The target was a TetR family transcriptional regulator from Pseudomonadota.

Target sequence: MSDEPTLRADAQKNRVLILSAAEELFLKKGAGVALEEVAKKAGVGIGTLYRRFPTREALFAATSNERFLTLAEKSRMRDAELNPGAAVRMFLEELATYTSTYQSLAASIGTFIKCGTPGCNAITAEGHRLLQRGQEAGTIRRDVTFEDFIYVITAISFAIESGQASQSRIGHLVDLFLNGIAVKAVI

Starting nanobody, numbered sequentially along its chain: QVQLVESGGGLVQAGGSLRLSCAASGFTISLFFMAWFRRAPGKEREFVAAINGDLPITYYTDSVKGRFTISRDHAKNTVSLQMNSLRPEDTAVYYCARAVSFASIYSSDLAGYWGQGTRVTVSA

Here is the predicted structure of the unmutated complex.
């Protein structure tokens, strides 16, 4: 057998370690974290880090893609325990929490429709799935679109990044939106 | 069955420390928001701390900020509350909760599942 499968396994292990360390440091210290700190925390050589992620921007983009994949997966995994409204609420709250953490991510939310990365595609697919589930169950208005989710998340993220609202307001703002799109009781 | 079992309460002098633990069974803690609430004698249950479902992002009520630290251990499926610099006003029964939304981490009426609580007494 060639060494290629073993090299791929080692490369995947290093990638996971690097991305996990990077996300923790970015959340804690911001996007300006030195790559040497990331390598140290990940337990990999700095040369290994640079070969995978030559710039801070490349590393940040990779962490964002991985986070979006994870948010979509976790949303699907909890689906059986949540009614349609609760499932949408948690999805929007987690997405807003993440995208409001970094200034550059709020801008990227507005491009989800055109983003071709696996993470953006996964978030888009999950958002459509949750919306359809709520509309089919009769709990979400049929005139709501996935773009409405994106507009609301974008607005919340900018409000927090501007310093005008704190992250503690995310749940309240999402709740106000969901109450506005819920199907009203029959008269 | 969803179960939440708190432990680690006790009697401690002011300025001391305690570490509370919440063992979760019947679900994976990383899929939900997890929170600590407390009920002081003669008062309603109030929010103490919460941790985001999957992100290492935490929330605290103002009176405990800087003194308490919420954390989780995914391998043990547990949530912990490290309480330092304890004050007599921290005396309460502390409850672990699984929250279904950000709104529920600030209101005890909206939390989905609760533990039985663990008593913390801080003497002067």
């Amino acid at each position: 057998m060639s060494d290629e499968p073993t090299l791929r396994a080692d490369a995947q292990k290093n990638r996971v370690l690097i991305l996990s360390a990077a996300e923790e440091l970015f959340l804690k210290k911001g996007a300006g974290v030195a790559l040497e700190e990331v390598a140290k925390k990940a337990g990999v050589g700095i040369g290994t880090l640079y070969r995978r992620f030559p710039t801070r921007e490349a590393l940040f983009a990779a962490t964002s893609n991985e986070r979006f994949l994870t948010l979509a997966e976790k949303s699907r995994m909890r689906d059986a325990e949540l009614n349609p409204g609760a499932a949408v609420r948690m999805f929007l709250e987690e997405l807003a929490t993440y995208t409001s953490t970094y200034q550059s991510l709020a801008a990227s939310i507005g491009t989800f429709i055109k983003c071709g990365t696996p993470g953006c595609n996964a978030i888009t697919a999950e958002g459509h799935r949750l919306l359809q589930r709520g509309q089919e169950a009769g709990t979400i208005r049929r005139d709501v679109t996935f773009e409405d989710f994106i507009y609301v998340i974008t607005a919340i993220s900018f409000a927090i990044e501007s310093g005008q609202a704190s992250q503690s307001r995310i749940g309240h703002l999402v709740d106000l939106f969901l109450n506005g799109i819920a199907v009203k009781a029959v008269i | 069955q969803v179960q939440l079992v708190e432990s680690g309460g006790g009697l401690v002098q002011a300025g001391g420390s305690l570490r509370l633990s919440c063992a979760a069974s019947g679900f994976t803690i990383s899929l939900f928001f997890m929170a600590w609430f407390r009920r002081a004698p003669g008062k309603e249950r109030e929010f103490v701390a919460a941790i985001n479902g999957d992100l290492p992002i935490t929330y605290y009520t103002d009176s405990v900020k800087g003194r308490f630290t919420i954390s989780r251990d995914h391998a043990k499926n547990t949530v912990s509350l490290q309480m330092n610099s304890l004050r007599p006003e921290d005396t309460a029964v502390y409850y672990c909760a699984r929250a279904v939304s950000f709104a529920s981490i600030y209101s005890s009426d909206l939390a989905g599942y609760w533990g039985q609580g663990t008593r913390v007494t801080v003497s002067a």

All structures and binding outcomes were predictions drawn from modelled interfaces, and none was measured.

The first mutant carried Asn52→Val + Gly53→Ala + Leu55→Asn in the binder's CDR2. In the starting design, which served as the initial baseline, Leu55 lay against the target's Arg67, Thr97 and Tyr98, Asn52 grazed Thr97, and Gly53 had no steady partner. The variant seemed, by prediction, to bind less strongly than the baseline and was dropped. It could not be placed reliably on the target. A polar amide at position 55 may have spoiled hydrophobic packing, although the other replacements could have contributed.

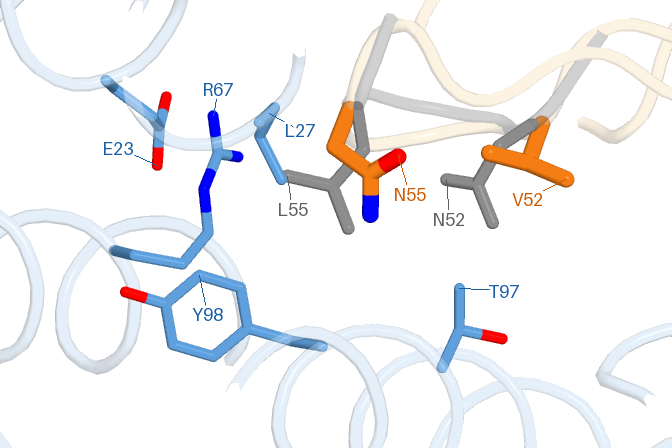
Leu55→Asn and Asn52→Val are laid onto the baseline pose near target Arg67, Thr97 and Tyr98, with old side chains gray, new ones orange and target residues blue. Only one of the repeated predictions is pictured each time, with dashes for its possible hydrogen bonds; the text goes by what most predictions agree on, which may be fewer bonds.

Ile57→Thr + Ser101→Lys changed a CDR2 residue that rested on target Thr97 and a CDR3 residue that rested on target Arg89. The pair yielded a looser predicted binder, so the baseline stood. No dependable pose emerged. Lysine would bring a positive charge toward Arg89, and threonine offers less nonpolar surface than isoleucine, so either could have been responsible.

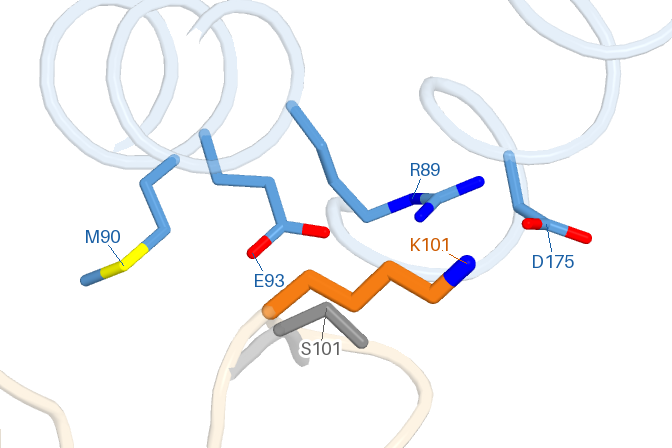
Ser101→Lys is overlaid on the baseline pose beside target Arg89, Met90, Glu93 and Asp175.

The next mutant was Leu55→Asp + Pro56→Leu + Ser101→Arg. Leu55 had sat against target Arg67, Thr97 and Tyr98, Pro56 against target Leu27, and Ser101 against target Arg89. When assessed, it underperformed the baseline in predicted binding and was set aside. Its position on the target was uncertain. Plausible costs included burying a carboxylate where leucine had been and putting one arginine beside another.

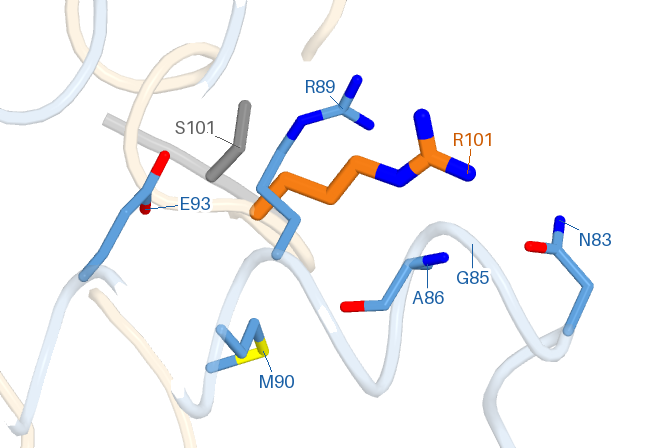
Ser101→Arg is placed on the baseline pose near target Ala86, Arg89, Met90 and Glu93.

Tyr106→Phe removed the hydroxyl from a CDR3 ring that only brushed target Ser168. With this replacement, the binder was predicted to grip about as well as before, and the baseline kept its tyrosine. Phe106 made no steady contact, while the binder's Phe102 now leaned on Ser168. The hydroxyl apparently contributed little in this setting.

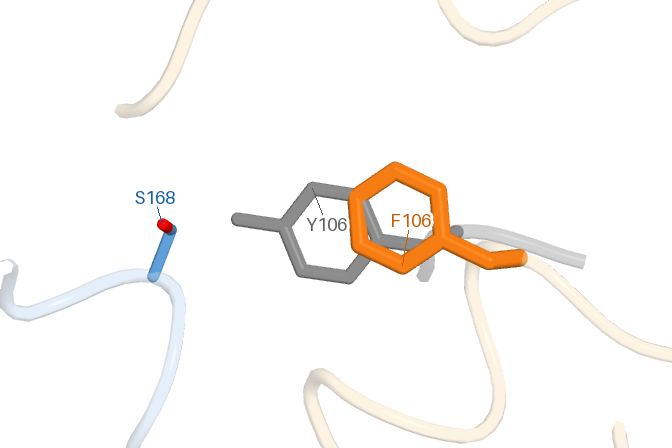
Tyr106→Phe is shown with target Ser168.

Leu31→Gln + Ala103→Arg altered CDR1, where Leu31 lay on target Lys74 and Met77, and CDR3, where Ala103 lightly touched target Glu93 and Gly171. In the model, this variant appeared to bind less strongly than the baseline, and it was not kept. With no trustworthy pose, the cause stayed open: glutamine may have been too polar for its neighbours, or arginine too bulky so near the target helix.

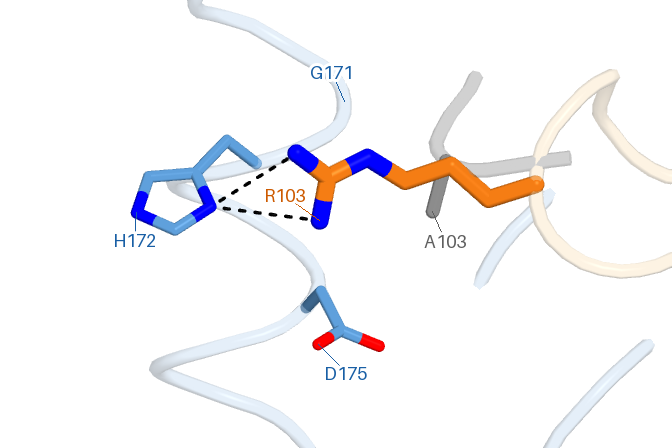
Ala103→Arg is shown with target Gly171, His172 and Asp175.

Leu31→Asp changed only the leucine lying on target Lys74 and Met77. It gave a binder expected to hold more loosely, leaving the baseline unchanged. No reliable complex was obtained. An acid might look like a natural partner for Lys74, but the stem of a lysine is hydrocarbon, and together with methionine it probably forms a surface better suited to leucine.

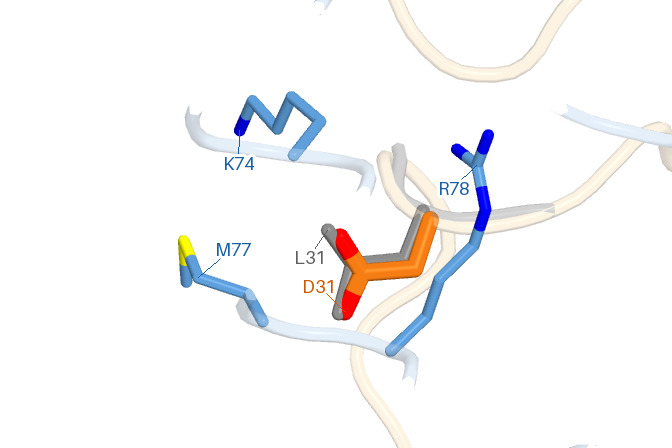
Leu31→Asp is superimposed on the baseline pose beside target Lys74, Met77 and Arg78.

Phe33→Tyr added a hydroxyl to a CDR1 ring that sat against target Met90. On assessment, the mutant outperformed the baseline in predicted binding and took its place. Tyr33 kept the Met90 contact and formed a hydrogen bond to target Glu93. The gain likely came from reaching a nearby carboxylate without giving up the existing aromatic packing.

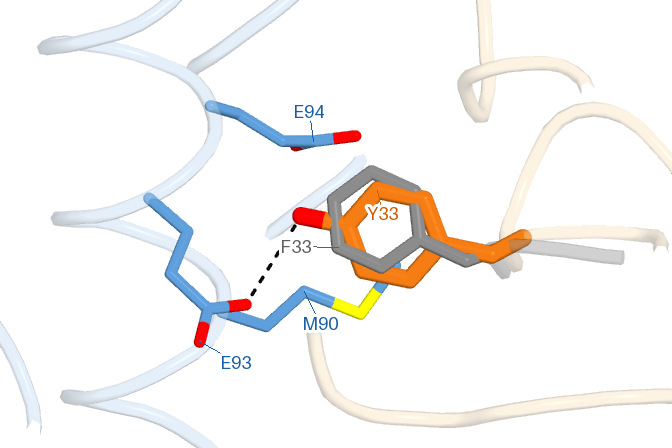
Phe33→Tyr is shown among target Met90, Glu93 and Glu94.

Phe32→Val + Phe102→Leu was built on the Tyr33 baseline. Phe32 in CDR1 had rested on target Arg78 and Glu81. Phe102 in CDR3 had contacted target Glu93, Ile170 and Gly171, with a hydrogen bond from its backbone to Glu93. With both replacements, the binder was predicted to grip far better, and it became the baseline.

Leu102 preserved the phenylalanine's contacts, whereas Val32 only skimmed target Glu81 and Met90. The binder's Arg98 lost its salt bridge to Glu81, its Thr28 gained a backbone hydrogen bond to that residue, and its Leu55 reached target Leu71 and Glu94 as well. Smaller side chains may have let the loops settle differently, but neither replacement was tested alone.

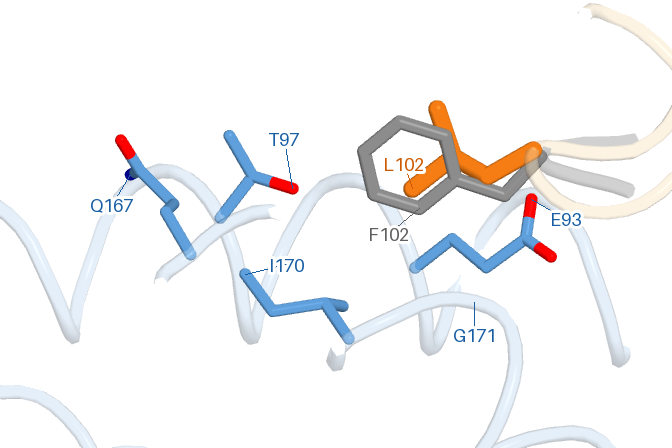
Phe102→Leu is shown with target Glu93, Thr97, Gln167, Ile170 and Gly171.

Leu31→Asn + Ser101→Lys came next. Leu31 now lay across target Lys74, Met77 and Arg78, its backbone hydrogen-bonded to Arg78, while Ser101 still met target Arg89. The computed result suggested far weaker binding than the baseline, and the mutant was discarded. It had no convincing pose. The result echoed earlier mutants with a polar residue at 31 or a positive one at 101, without separating the two effects.

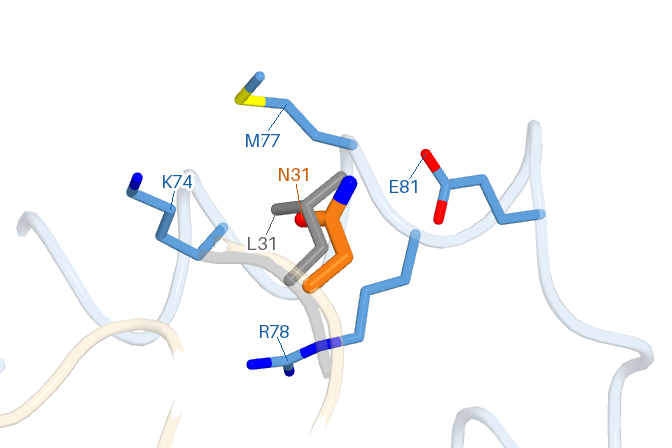
Leu31→Asn is laid onto the baseline pose near target Lys74, Met77, Arg78 and Glu81.

Thr28→Ser + Val32→Phe + Tyr106→Phe involved both CDR1 and CDR3. Thr28 had made a backbone hydrogen bond to target Glu81, Val32 had grazed target Glu81 and Met90, and Tyr106 had grazed target Ser168. Together the replacements yielded a tighter predicted binder, and all three were carried forward.

Phe32 again rested on target Arg78 and Glu81, the salt bridge from binder Arg98 to Glu81 returned, and Phe106 settled against Ser168. Ser28 had no steady contact, and binder Leu31 lost its backbone bond to Arg78. The restored packing and salt bridge may have outweighed those losses, though no single replacement could be credited.

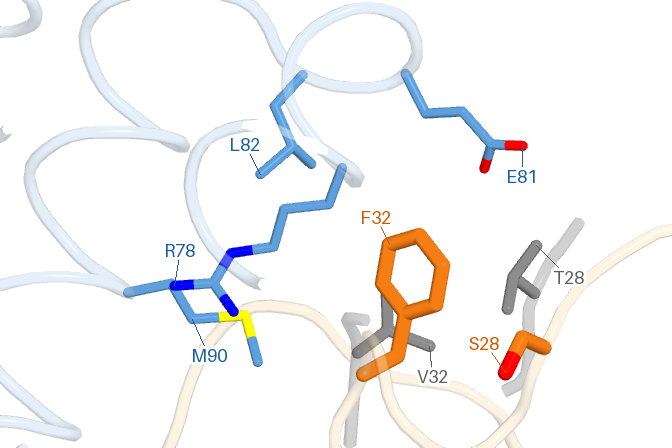
Val32→Phe and Thr28→Ser are shown with target Arg78, Glu81, Leu82 and Met90.

Phe32→Asn put a small amide in place of the ring lying on target Arg78 and Glu81. Once modelled, the binder underperformed the baseline, so Phe32 stayed. Asn32 made only glancing contact with target Glu81 and Met90, although binder Leu31 regained its backbone bond to Arg78. This single replacement suggested that the ring's broad contact was worth more than the recovered hydrogen bond.

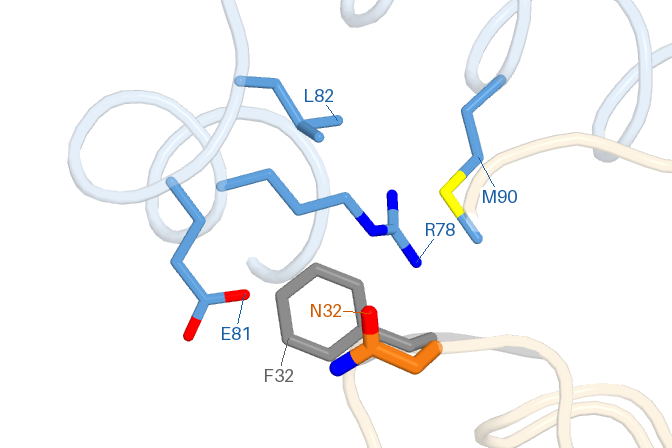
Phe32→Asn is shown beside target Arg78, Glu81, Leu82 and Met90.

Ser30→Lys + Leu55→Arg replaced a CDR1 serine hydrogen-bonded to target Lys74 and the CDR2 leucine nestled among target Arg67, Leu71, Glu94, Thr97 and Tyr98. With this pair, the predicted grip was far worse, and the baseline was retained. Lys30 scarcely reached Lys74, Arg55 sat close to Arg67, and binder Pro56 lost contact with target Leu27. Both replacements brought positive charge toward positive target residues, so repulsion probably compounded the lost contacts.

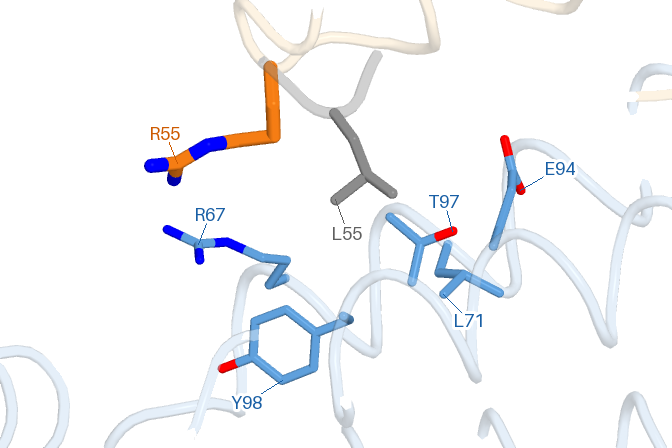
Leu55→Arg is shown among target Arg67, Leu71, Glu94, Thr97 and Tyr98.

Ala103→Thr enlarged a CDR3 residue that sat against target Gly171. The variant appeared in the model to bind about as strongly as the baseline and was not adopted. Thr103 formed a hydrogen bond to the backbone of Gly171. A hydroxyl must give up bonds to water to make such a contact, which may explain why it brought no clear benefit.

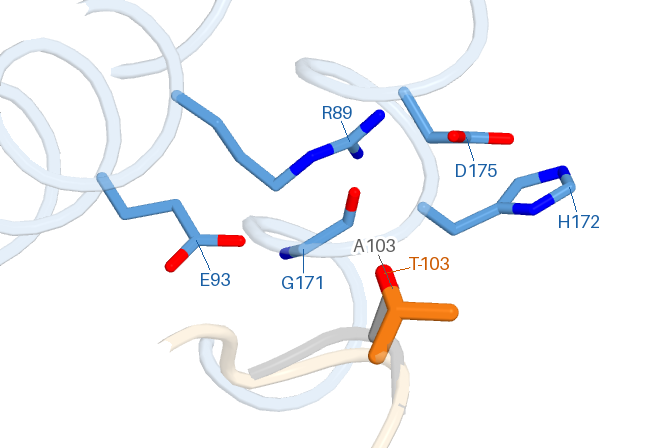
Ala103→Thr is shown with target Arg89, Glu93, Gly171, His172 and Asp175.

Tyr59→Leu changed a CDR2 residue that only just reached target Thr97. It produced a looser binder in the prediction, and Tyr59 remained. Leu59 had no steady target contact, while binder Asn52 gained a hydrogen bond to target Glu94 and binder Pro56 met target Glu23. These contacts did not readily explain the decline; the tyrosine may have helped support the loop.

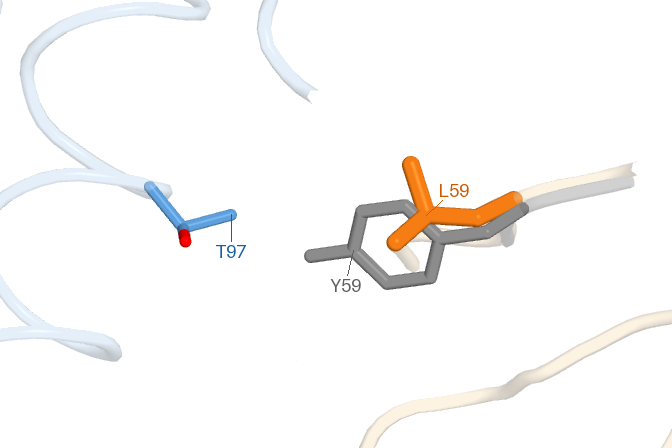
Tyr59→Leu is shown with target Thr97.

Leu55→Gln placed a neutral amide where leucine had contacted target Arg67, Leu71, Glu94, Thr97 and Tyr98. On assessment, the mutant fell far below the baseline in predicted binding and was rejected. It could not be positioned with confidence. As the only isolated replacement at 55, it gave the clearest sign that this site favored a nonpolar side chain, consistent with the mutants containing asparagine, aspartate or arginine there.

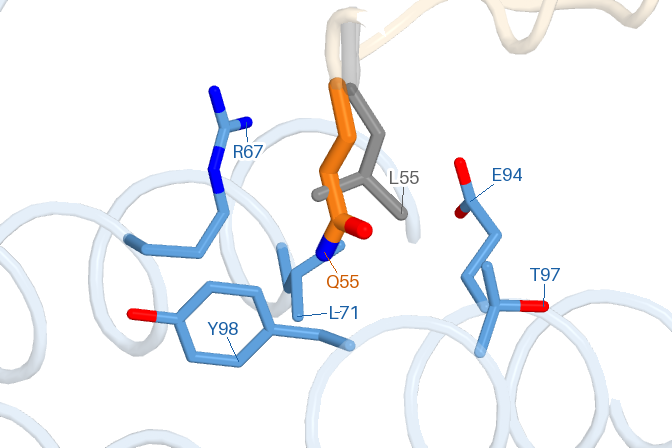
Leu55→Gln is overlaid on the baseline pose among target Arg67, Leu71, Glu94, Thr97 and Tyr98.

The best design of the series differed from the start by Thr28→Ser + Phe33→Tyr + Phe102→Leu + Tyr106→Phe. It ranked far above the starting nanobody in predicted binding, and its interface was modelled with confidence.

Final sequence: QVQLVESGGGLVQAGGSLRLSCAASGFSISLFYMAWFRRAPGKEREFVAAINGDLPITYYTDSVKGRFTISRDHAKNTVSLQMNSLRPEDTAVYYCARAVSLASIFSSDLAGYWGQGTRVTVSA

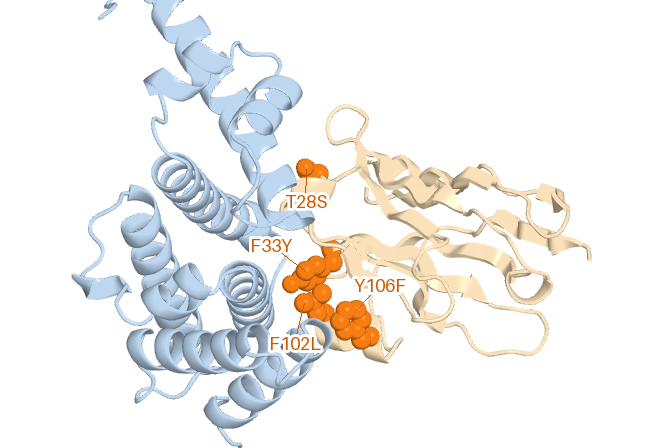
The whole final complex is shown with the target pale blue, the binder pale orange and the side chains that differ from the start as orange spheres.

On this largely helical, highly charged target surface, the predictions favored nonpolar packing supported by well-placed polar contacts. The clearest preferences were for leucine at binder position 55, among target Arg67, Leu71, Glu94, Thr97 and Tyr98; leucine at 31, across target Lys74, Met77 and Arg78; and tyrosine at 33, resting on target Met90 while bonding to Glu93. At 32, phenylalanine against target Arg78 and Glu81 did better than asparagine, though valine appeared in a much improved mutant. Tyrosine was preferred to leucine at 59 despite little direct contact.

The favored binder also kept salt bridges from its Asp54 to target Arg67 and from its Arg98 to target Glu81, along with hydrogen bonds from its Ser30 to target Lys74 and from its Leu102 backbone to target Glu93. Its Leu102, Ser28 and Phe106 were associated with gains only in combinations, and position 103 accepted either alanine or threonine. The predictions argued against polar or charged side chains at 31 and 55. On the weaker evidence of combined replacements, they also disfavored long, positive side chains at 30, 101 and 103, the first two of which faced target Lys74 and Arg89.